# Designing a minibinder against ribosomal protein uL18

A phenylalanine on a β-strand sat amid the site studied here, with a second phenylalanine and several polar side chains nearby. The target was bacterial uL18, a protein of the large ribosomal subunit, and the binder was a helical protein of 64 residues.

Target sequence: MKRAQRQARIRGKISGTGQRPRLSVFRSGKHIFAQLINDEKGETLISGSDYDLKKGTKVERAGEVGEKLAASALKKKIKKAVFDRGGFRYHGRIKALAEGARKGGLEF

Starting binder: SPELEAALAEIRKLAKKAGLDPEKVLKGHLEAFKKGEISVEEMKRIIYFAKRNPERAKEVLKAA

Predicted structure:
């Protein structure tokens, strides 16, 4: 059992690995952010945001963030993730990002 | 609150490190907090993201 997984179990939190990283998402009123985290090494492997996306609704842009994140993950041979909605409801922009990531080929 | 003050202090440090005007960034976060547009918990997530993604720190710090 890895140190990061042991620490997550103590805190009751979802944990990611290098081959199955944690897809951590959060949003503000204006923007949505995501990252794929290897908790074993304490490293973020890939991140994305809608900061520079100008077209579409917030929900549509969240989907695009998910798709682009998944495309980047696949380029690094990362096909699987563990979804961590971080206390946000699985709805709206959070759901759109997750569905976009699945559409882009990321399994979770 | 002590949690709010700690979060704002961290945001100030991260803004300075990212080459942003820390007072302008801090004012933005505080105004959003007062309007109910972000919470202290959301500030903590901004801090976590910025620390782990230095190349996107400006984006997340300016997005408040």

All structures were computed, and every gain or loss of binding was a prediction that no experiment confirmed.

That first phenylalanine was target Phe26. In the starting model, the binder's third and fourth helices lay against it and target Phe33, while the loop between those helices hydrogen-bonded to target Gln35 and Ser47. Each variant was compared with its parent, the best design up to that point. Residues belong to the binder unless identified as the target's.

## 1. p.Ile46Val and p.Phe49Ser

With p.Ile46Val and p.Phe49Ser, both in helix 3, the modelled interaction got weaker. Ile46 had rested on target Phe26, and Phe49 had spanned target Phe26, Phe33, Gln35 and Ser47. The variant could not be placed reliably, so its contacts were unknown. Serine could cover little of what a phenyl ring had covered, a plausible cost, though neither change was tested alone.

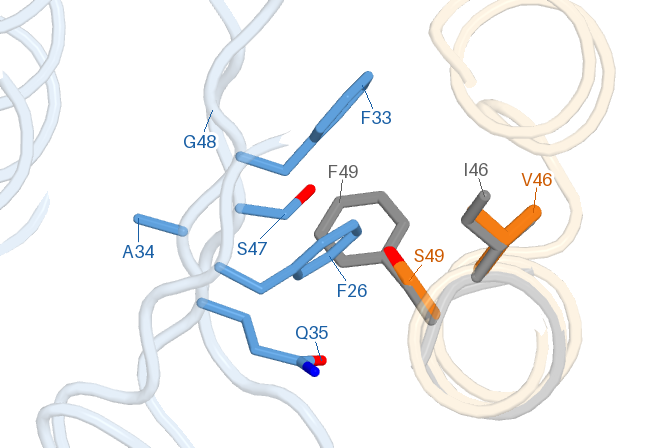
Changes p.Phe49Ser and p.Ile46Val overlaid on the parent's pose, with old side chains gray, new ones orange and target residues, including Phe26 and Phe33, blue. Dashes in these pictures mark polar contacts in a single prediction; the text follows the consensus of the predictions, so the two can differ.

## 2. p.Arg52Ser and p.Arg56Ser

The pair p.Arg52Ser and p.Arg56Ser underperformed in silico. From helix 3, Arg52 had hydrogen-bonded to the backbone of target Gly42 and leaned on target Glu43. From the following loop, Arg56 had bonded to target Ser47, including its backbone. No dependable binding mode emerged, perhaps because serine was too short to bridge either gap.

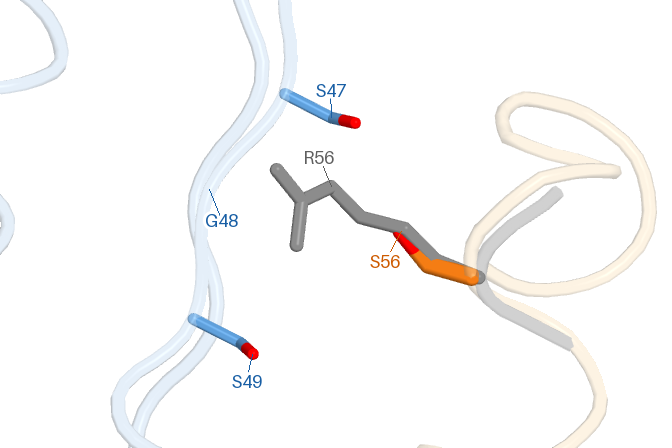
Change p.Arg56Ser overlaid on the parent's pose beside target Ser47, Gly48 and Ser49.

## 3. p.Phe49Leu and p.Asn53Gln

Together, p.Phe49Leu and p.Asn53Gln were predicted to destabilize the complex. Leucine kept position 49 hydrophobic but lacked the flat ring that had met both target phenylalanines. Glutamine kept the amide with which loop residue Asn53 had bonded to target Gln35 and Ser47, but held it one carbon farther out. The placement was uncertain, and either mismatch could have mattered.

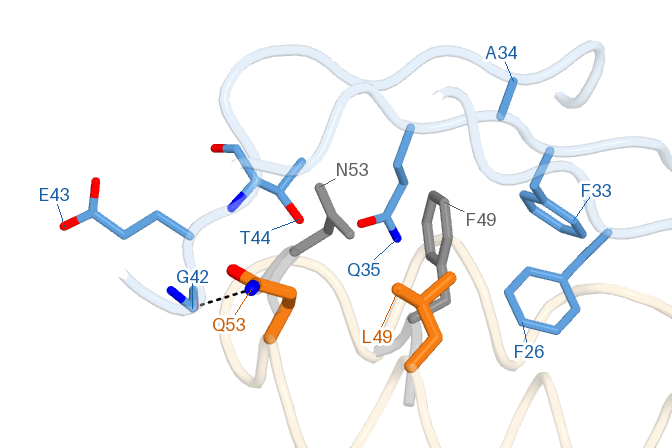
Changes p.Phe49Leu and p.Asn53Gln near target Phe26, Phe33 and Gln35.

## 4. p.Arg56Thr and p.Ala63Phe

Combining p.Arg56Thr with p.Ala63Phe weakened the modelled interaction and left its geometry in doubt. Threonine probably could not reproduce arginine's bonds to target Ser47. Ala63, just beyond helix 4, had nestled against target His31 and Phe33, where a ring may have been too bulky.

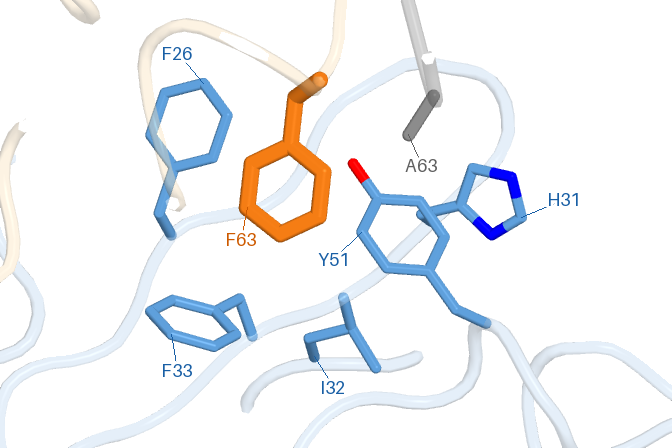
Change p.Ala63Phe near target His31, Phe33 and Tyr51.

## 5. p.Asn53Leu and p.Val60Met

The variant carrying p.Asn53Leu and p.Val60Met underperformed in silico, without a trustworthy pose. Leucine resembled asparagine in size but could not form its side-chain hydrogen bonds to target Gln35 and Ser47. In helix 4, the compact Val60 had touched target Phe26 and Phe33, and the longer methionine may have fitted less neatly.

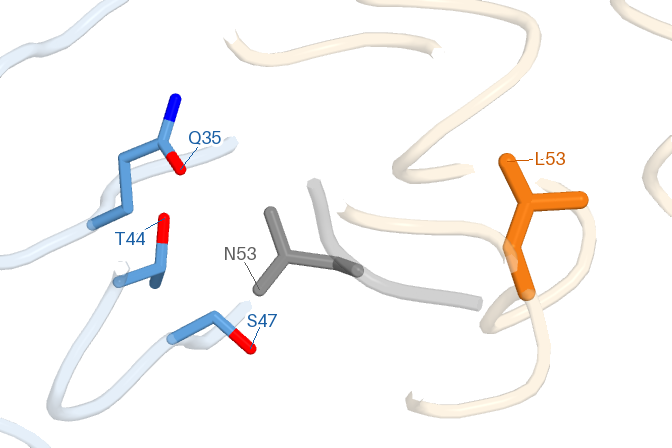
Change p.Asn53Leu overlaid on the parent's pose near target Gln35, Thr44 and Ser47.

## 6. p.Ala32Leu and p.Arg56Lys

With p.Ala32Leu and p.Arg56Lys, predicted binding stayed about the same, and the parent was kept. Position 32, in helix 2, made no lasting target contact as either residue. Lys56 preserved the hydrogen bonds to target Ser47 but lost arginine's packing on target Ser47 and Gly48, suggesting that another long, positively charged donor could serve here. Meanwhile, Arg45 in helix 3 left target Gly86, gaining a hydrogen bond to target Ser24 and a salt bridge to target Asp84.

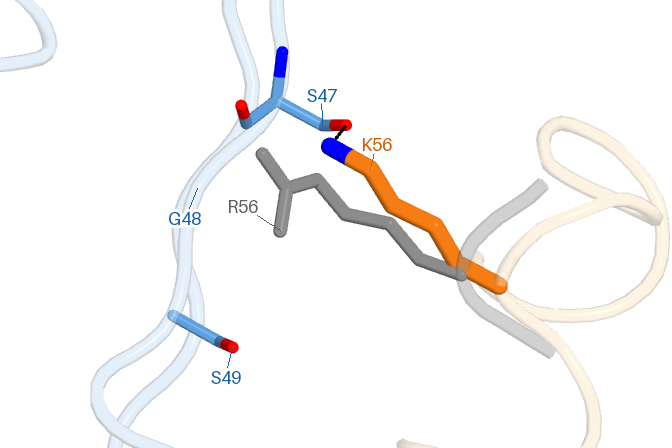
Change p.Arg56Lys beside target Ser47, Gly48 and Ser49.

## 7. p.Glu42Ala and p.Ala64Val

After p.Glu42Ala and p.Ala64Val, the modelled interaction got much stronger, and this variant became the parent. Glu42, in helix 3, had only grazed target Arg27 and Phe88; alanine did likewise and also brushed target Phe26. At the C terminus, valine added a faint contact with target Ser28 to the one with target Lys30.

Elsewhere, Arg56 lost its packing on target Ser47, and Arg45 traded target Gly86 for hydrogen bonds to target Ser24 and the backbones of target Val25 and Asp84. Removing a charge beside aromatic rings may have helped, as may alanine's preference for helices. The contacts did not fully explain the gain, however, since Arg45 had shifted similarly in variant 6 without net benefit.

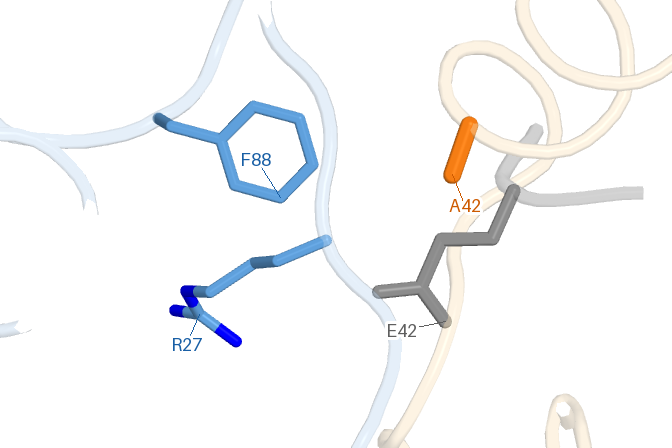
Change p.Glu42Ala near target Arg27 and Phe88.

## 8. p.Ile38Glu and p.Val60Leu

Changes p.Ile38Glu and p.Val60Leu were predicted to destabilize the complex severely, and no convincing arrangement was found. Ile38, in the loop before helix 3, had lain against target Ser28, where a carboxylate might have been costly to shield from water. Leucine, like methionine earlier, may have outgrown valine's space against target Phe26 and Phe33.

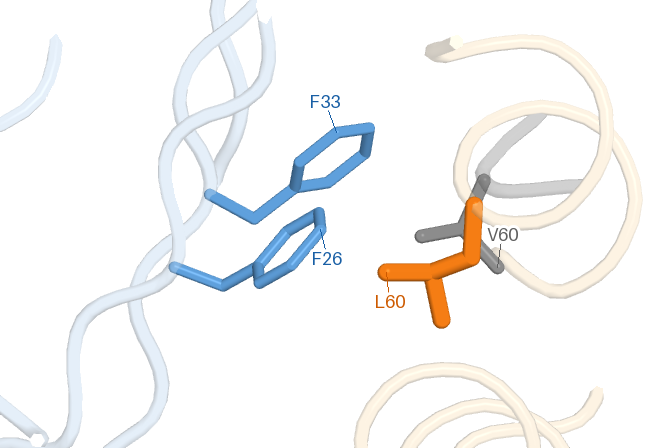
Change p.Val60Leu beside target Phe26 and Phe33.

## 9. p.Ser39Thr and p.Ile46Ser

The combination of p.Ser39Thr and p.Ile46Ser outperformed the parent in silico by a wide margin, and both changes were carried forward. Loop residue Ser39 had made no consistent contact, whereas threonine lightly touched target Phe88. Ser46 still met target Phe26, as isoleucine had, and Ala42 now settled against target Phe88. A smaller residue at 46 may have let helix 3 seat more closely, although the credit could not be divided. Evidently that position did not need a large hydrophobic group, which pointed toward Ser49 as the likelier problem in variant 1.

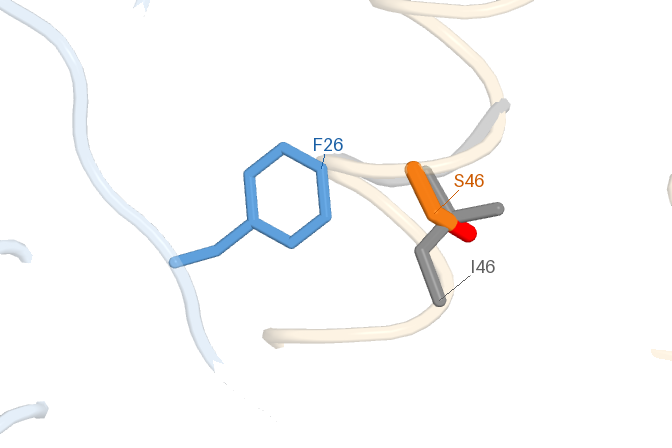
Change p.Ile46Ser beside target Phe26.

## 10. p.Glu59Met and p.Val64Tyr

Introducing p.Glu59Met and p.Val64Tyr made the modelled interaction much weaker, with no reliable pose. Glu59, in helix 4, had lain against target Phe33 and Tyr51 while hydrogen-bonding to target Ser49. Methionine could plausibly imitate the packing but hardly the bond. Val64 had only skimmed target Lys30, so the parent's contacts said little about tyrosine's effect.

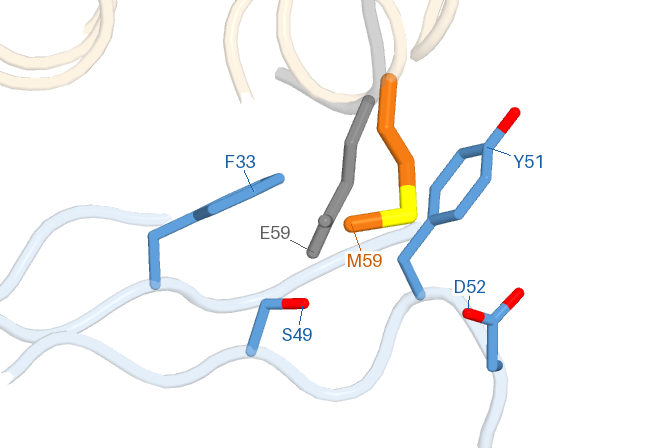
Change p.Glu59Met overlaid on the parent's pose near target Phe33, Ser49 and Tyr51.

## 11. p.Glu37Asp and p.Arg45Ile

With p.Glu37Asp and p.Arg45Ile, the design underperformed badly in silico and could not be positioned with confidence. Loop residue Glu37 had touched target Gly29 and bonded to it backbone to backbone, which aspartate could in principle also do. Arg45 had packed on target Phe26, formed a salt bridge with target Asp84, and bonded to target Ser24 and the backbones of target Val25 and Asp84. Isoleucine's side chain offered none of those polar links, probably the greater loss, even though it removed a positive charge near target Arg22.

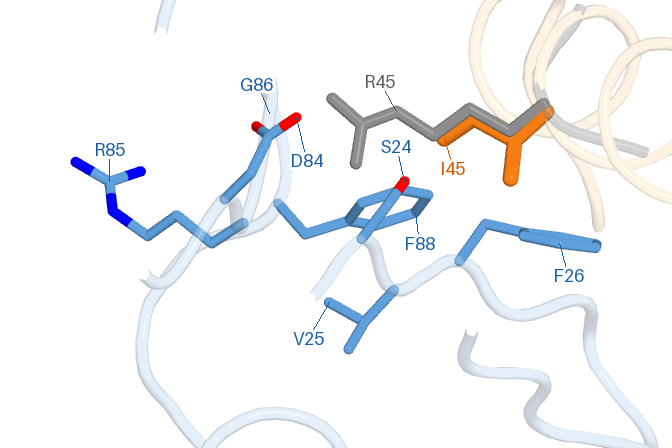
Change p.Arg45Ile overlaid on the parent's pose near target Ser24, Val25, Phe26 and Asp84.

## 12. p.Phe49His and p.Glu59Leu

The pairing of p.Phe49His with p.Glu59Leu was predicted to destabilize the complex greatly. Histidine retained a ring, but a smaller, more polar one that may have suited target Phe26 and Phe33 poorly. Leucine removed the carboxylate that had bonded to target Ser49. These remained inferences, since the variant's binding mode was unresolved.

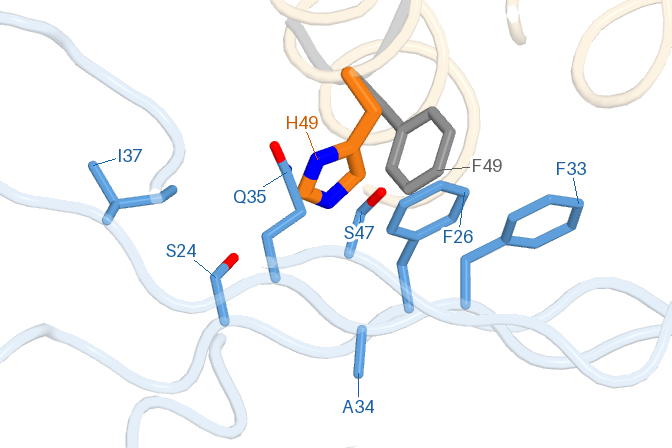
Change p.Phe49His overlaid on the parent's pose near target Phe26, Phe33, Gln35 and Ser47.

## 13. p.Glu37Gly and p.Glu59His

When p.Glu37Gly accompanied p.Glu59His, the modelled interaction weakened sharply and the pose became uncertain. Glycine kept the backbone groups that had bonded to target Gly29, but may have loosened the loop. Histidine could form hydrogen bonds, yet perhaps lacked glutamate's geometry for reaching target Ser49 while lying against target Phe33 and Tyr51.

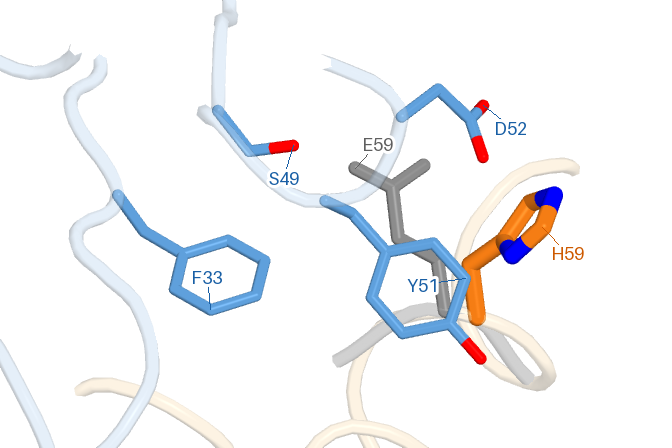
Change p.Glu59His overlaid on the parent's pose near target Phe33, Ser49 and Tyr51.

## 14. p.His29Phe and p.Glu41Lys

Changes p.His29Phe and p.Glu41Lys underperformed heavily in silico, yielding no credible placement. His29, in helix 2, had had no persistent target contact, and Glu41, in helix 3, had merely brushed target Gly86 and Gly87. The contacts did not explain the result. Disturbed packing within the binder was one possibility, and charge reversal near a basic target was another.

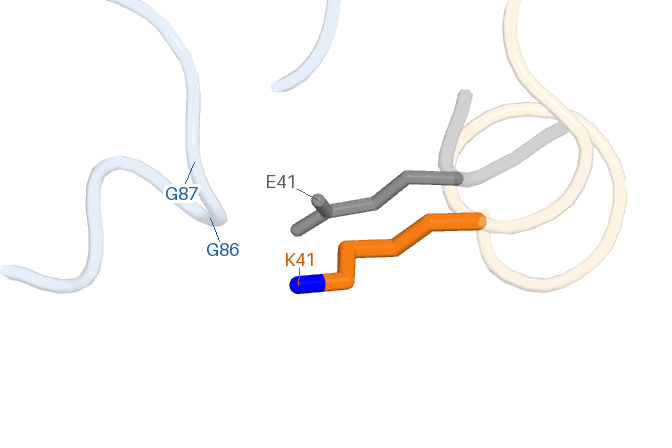
Change p.Glu41Lys near target Gly86 and Gly87.

## 15. p.Asn53His and p.Arg56Ser

For p.Asn53His with p.Arg56Ser, the modelled interaction was far weaker and its structure doubtful. Both original loop residues had hydrogen-bonded to target Ser47. Asn53 had also bonded to target Gln35 and touched target Thr44, while Arg56 had lain over target Gly48. The replacements were still polar, suggesting that this patch required particular lengths and shapes as well.

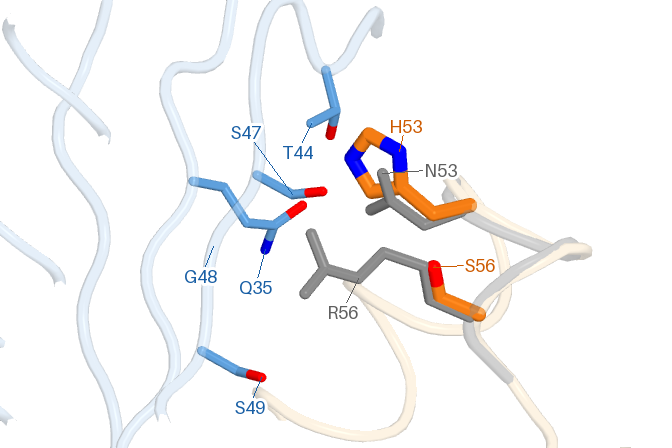
Changes p.Asn53His and p.Arg56Ser overlaid on the parent's pose near target Gln35, Thr44 and Ser47.

## 16. p.Glu41Arg and p.Tyr48Phe

Two helix 3 changes, p.Glu41Arg and p.Tyr48Phe, were predicted to destabilize the complex. Arg41 skimmed target Gly86 and Gly87 as glutamate had, and Phe48 kept tyrosine's packing on target Gln35 and Ile37. The losses appeared elsewhere: Ile38 left target Ser28, and Ala42 left target Phe88. A positive charge at 41 may have displaced this end of the helix, consistent with variant 14, but the missing hydroxyl at 48 could not be excluded.

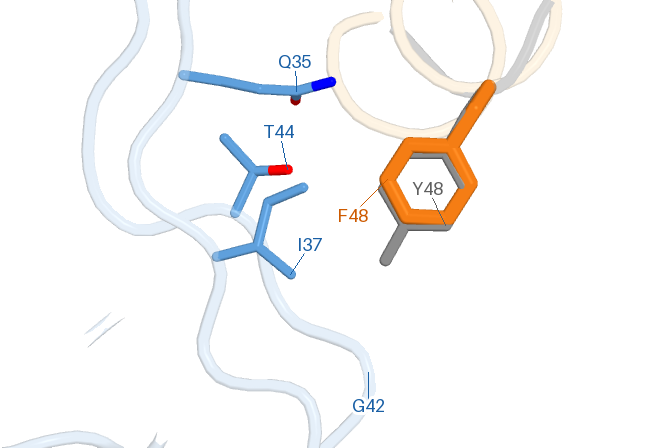
Change p.Tyr48Phe near target Gln35 and Ile37.

## 17. p.Arg45Asn and p.Phe49Val

The design bearing p.Arg45Asn and p.Phe49Val fell far below its parent in silico and had no well-defined pose. Asparagine, short and neutral, could not make the salt bridge to target Asp84. Valine, one helical turn away, probably left much of target Phe26 and Phe33 uncovered.

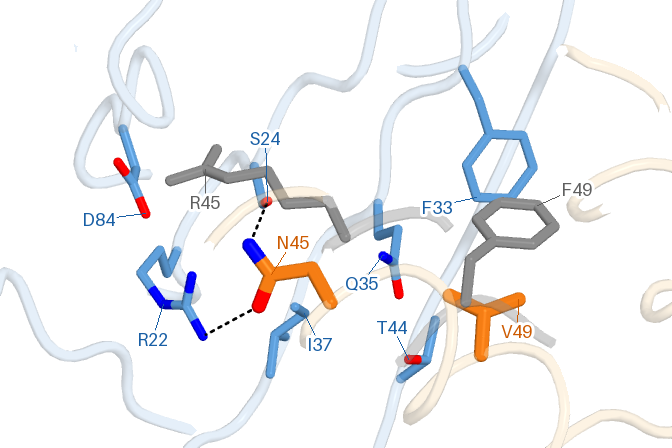
Changes p.Arg45Asn and p.Phe49Val near target Ser24, Phe33, Gln35 and Asp84.

## 18. p.Ser46Trp and p.Val60Gly

With p.Ser46Trp and p.Val60Gly, the modelled interaction became much weaker, and the binder's position was again unsettled. Tryptophan may have crowded target Phe26, where serine had sufficed. Glycine removed the side chain that had touched target Phe26 and Phe33, and may also have made helix 4 less stable.

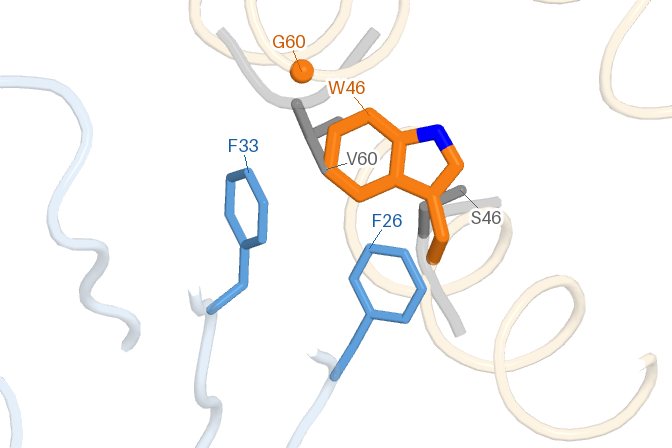
Changes p.Ser46Trp and p.Val60Gly beside target Phe26 and Phe33.

## The final design and what the target wants

Variant 9 was the best overall, carrying p.Ser39Thr, p.Glu42Ala, p.Ile46Ser and p.Ala64Val. It far outperformed the starting design in silico, and its interface was predicted with confidence.

Final binder: SPELEAALAEIRKLAKKAGLDPEKVLKGHLEAFKKGEITVEAMKRSIYFAKRNPERAKEVLKAV

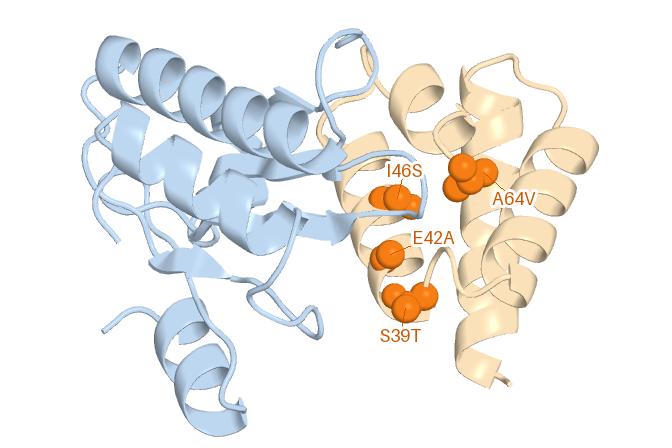
The final complex, with the target pale blue, the binder pale orange and side chains differing from the start as orange spheres.

Because changes came in pairs, preferences at single positions remained inferences. The predictions favored covering target Phe26 and Phe33 with a phenyl ring at 49 and a compact valine at 60. Small residues suited the neighboring spaces: Ala42 against target Phe88, Ser46 against target Phe26, and Ala63 against target His31, Phe33 and Tyr51.

Around this core, the models favored polar groups of suitable reach: Arg45 for target Ser24 and Asp84, Asn53 for target Gln35 and Ser47, arginine or possibly lysine at 56 for target Ser47, and Glu59 for target Ser49. Glu37, Ile38, Tyr48 and Arg52 supported the edges.

The predictions argued against replacing Phe49, resizing Val60, shortening the basic side chains at 45 and 56, or disturbing the hydrogen-bonding groups at 53 and 59. They also disfavored variants with bulky rings at 46 or 63, or a positive charge at 41.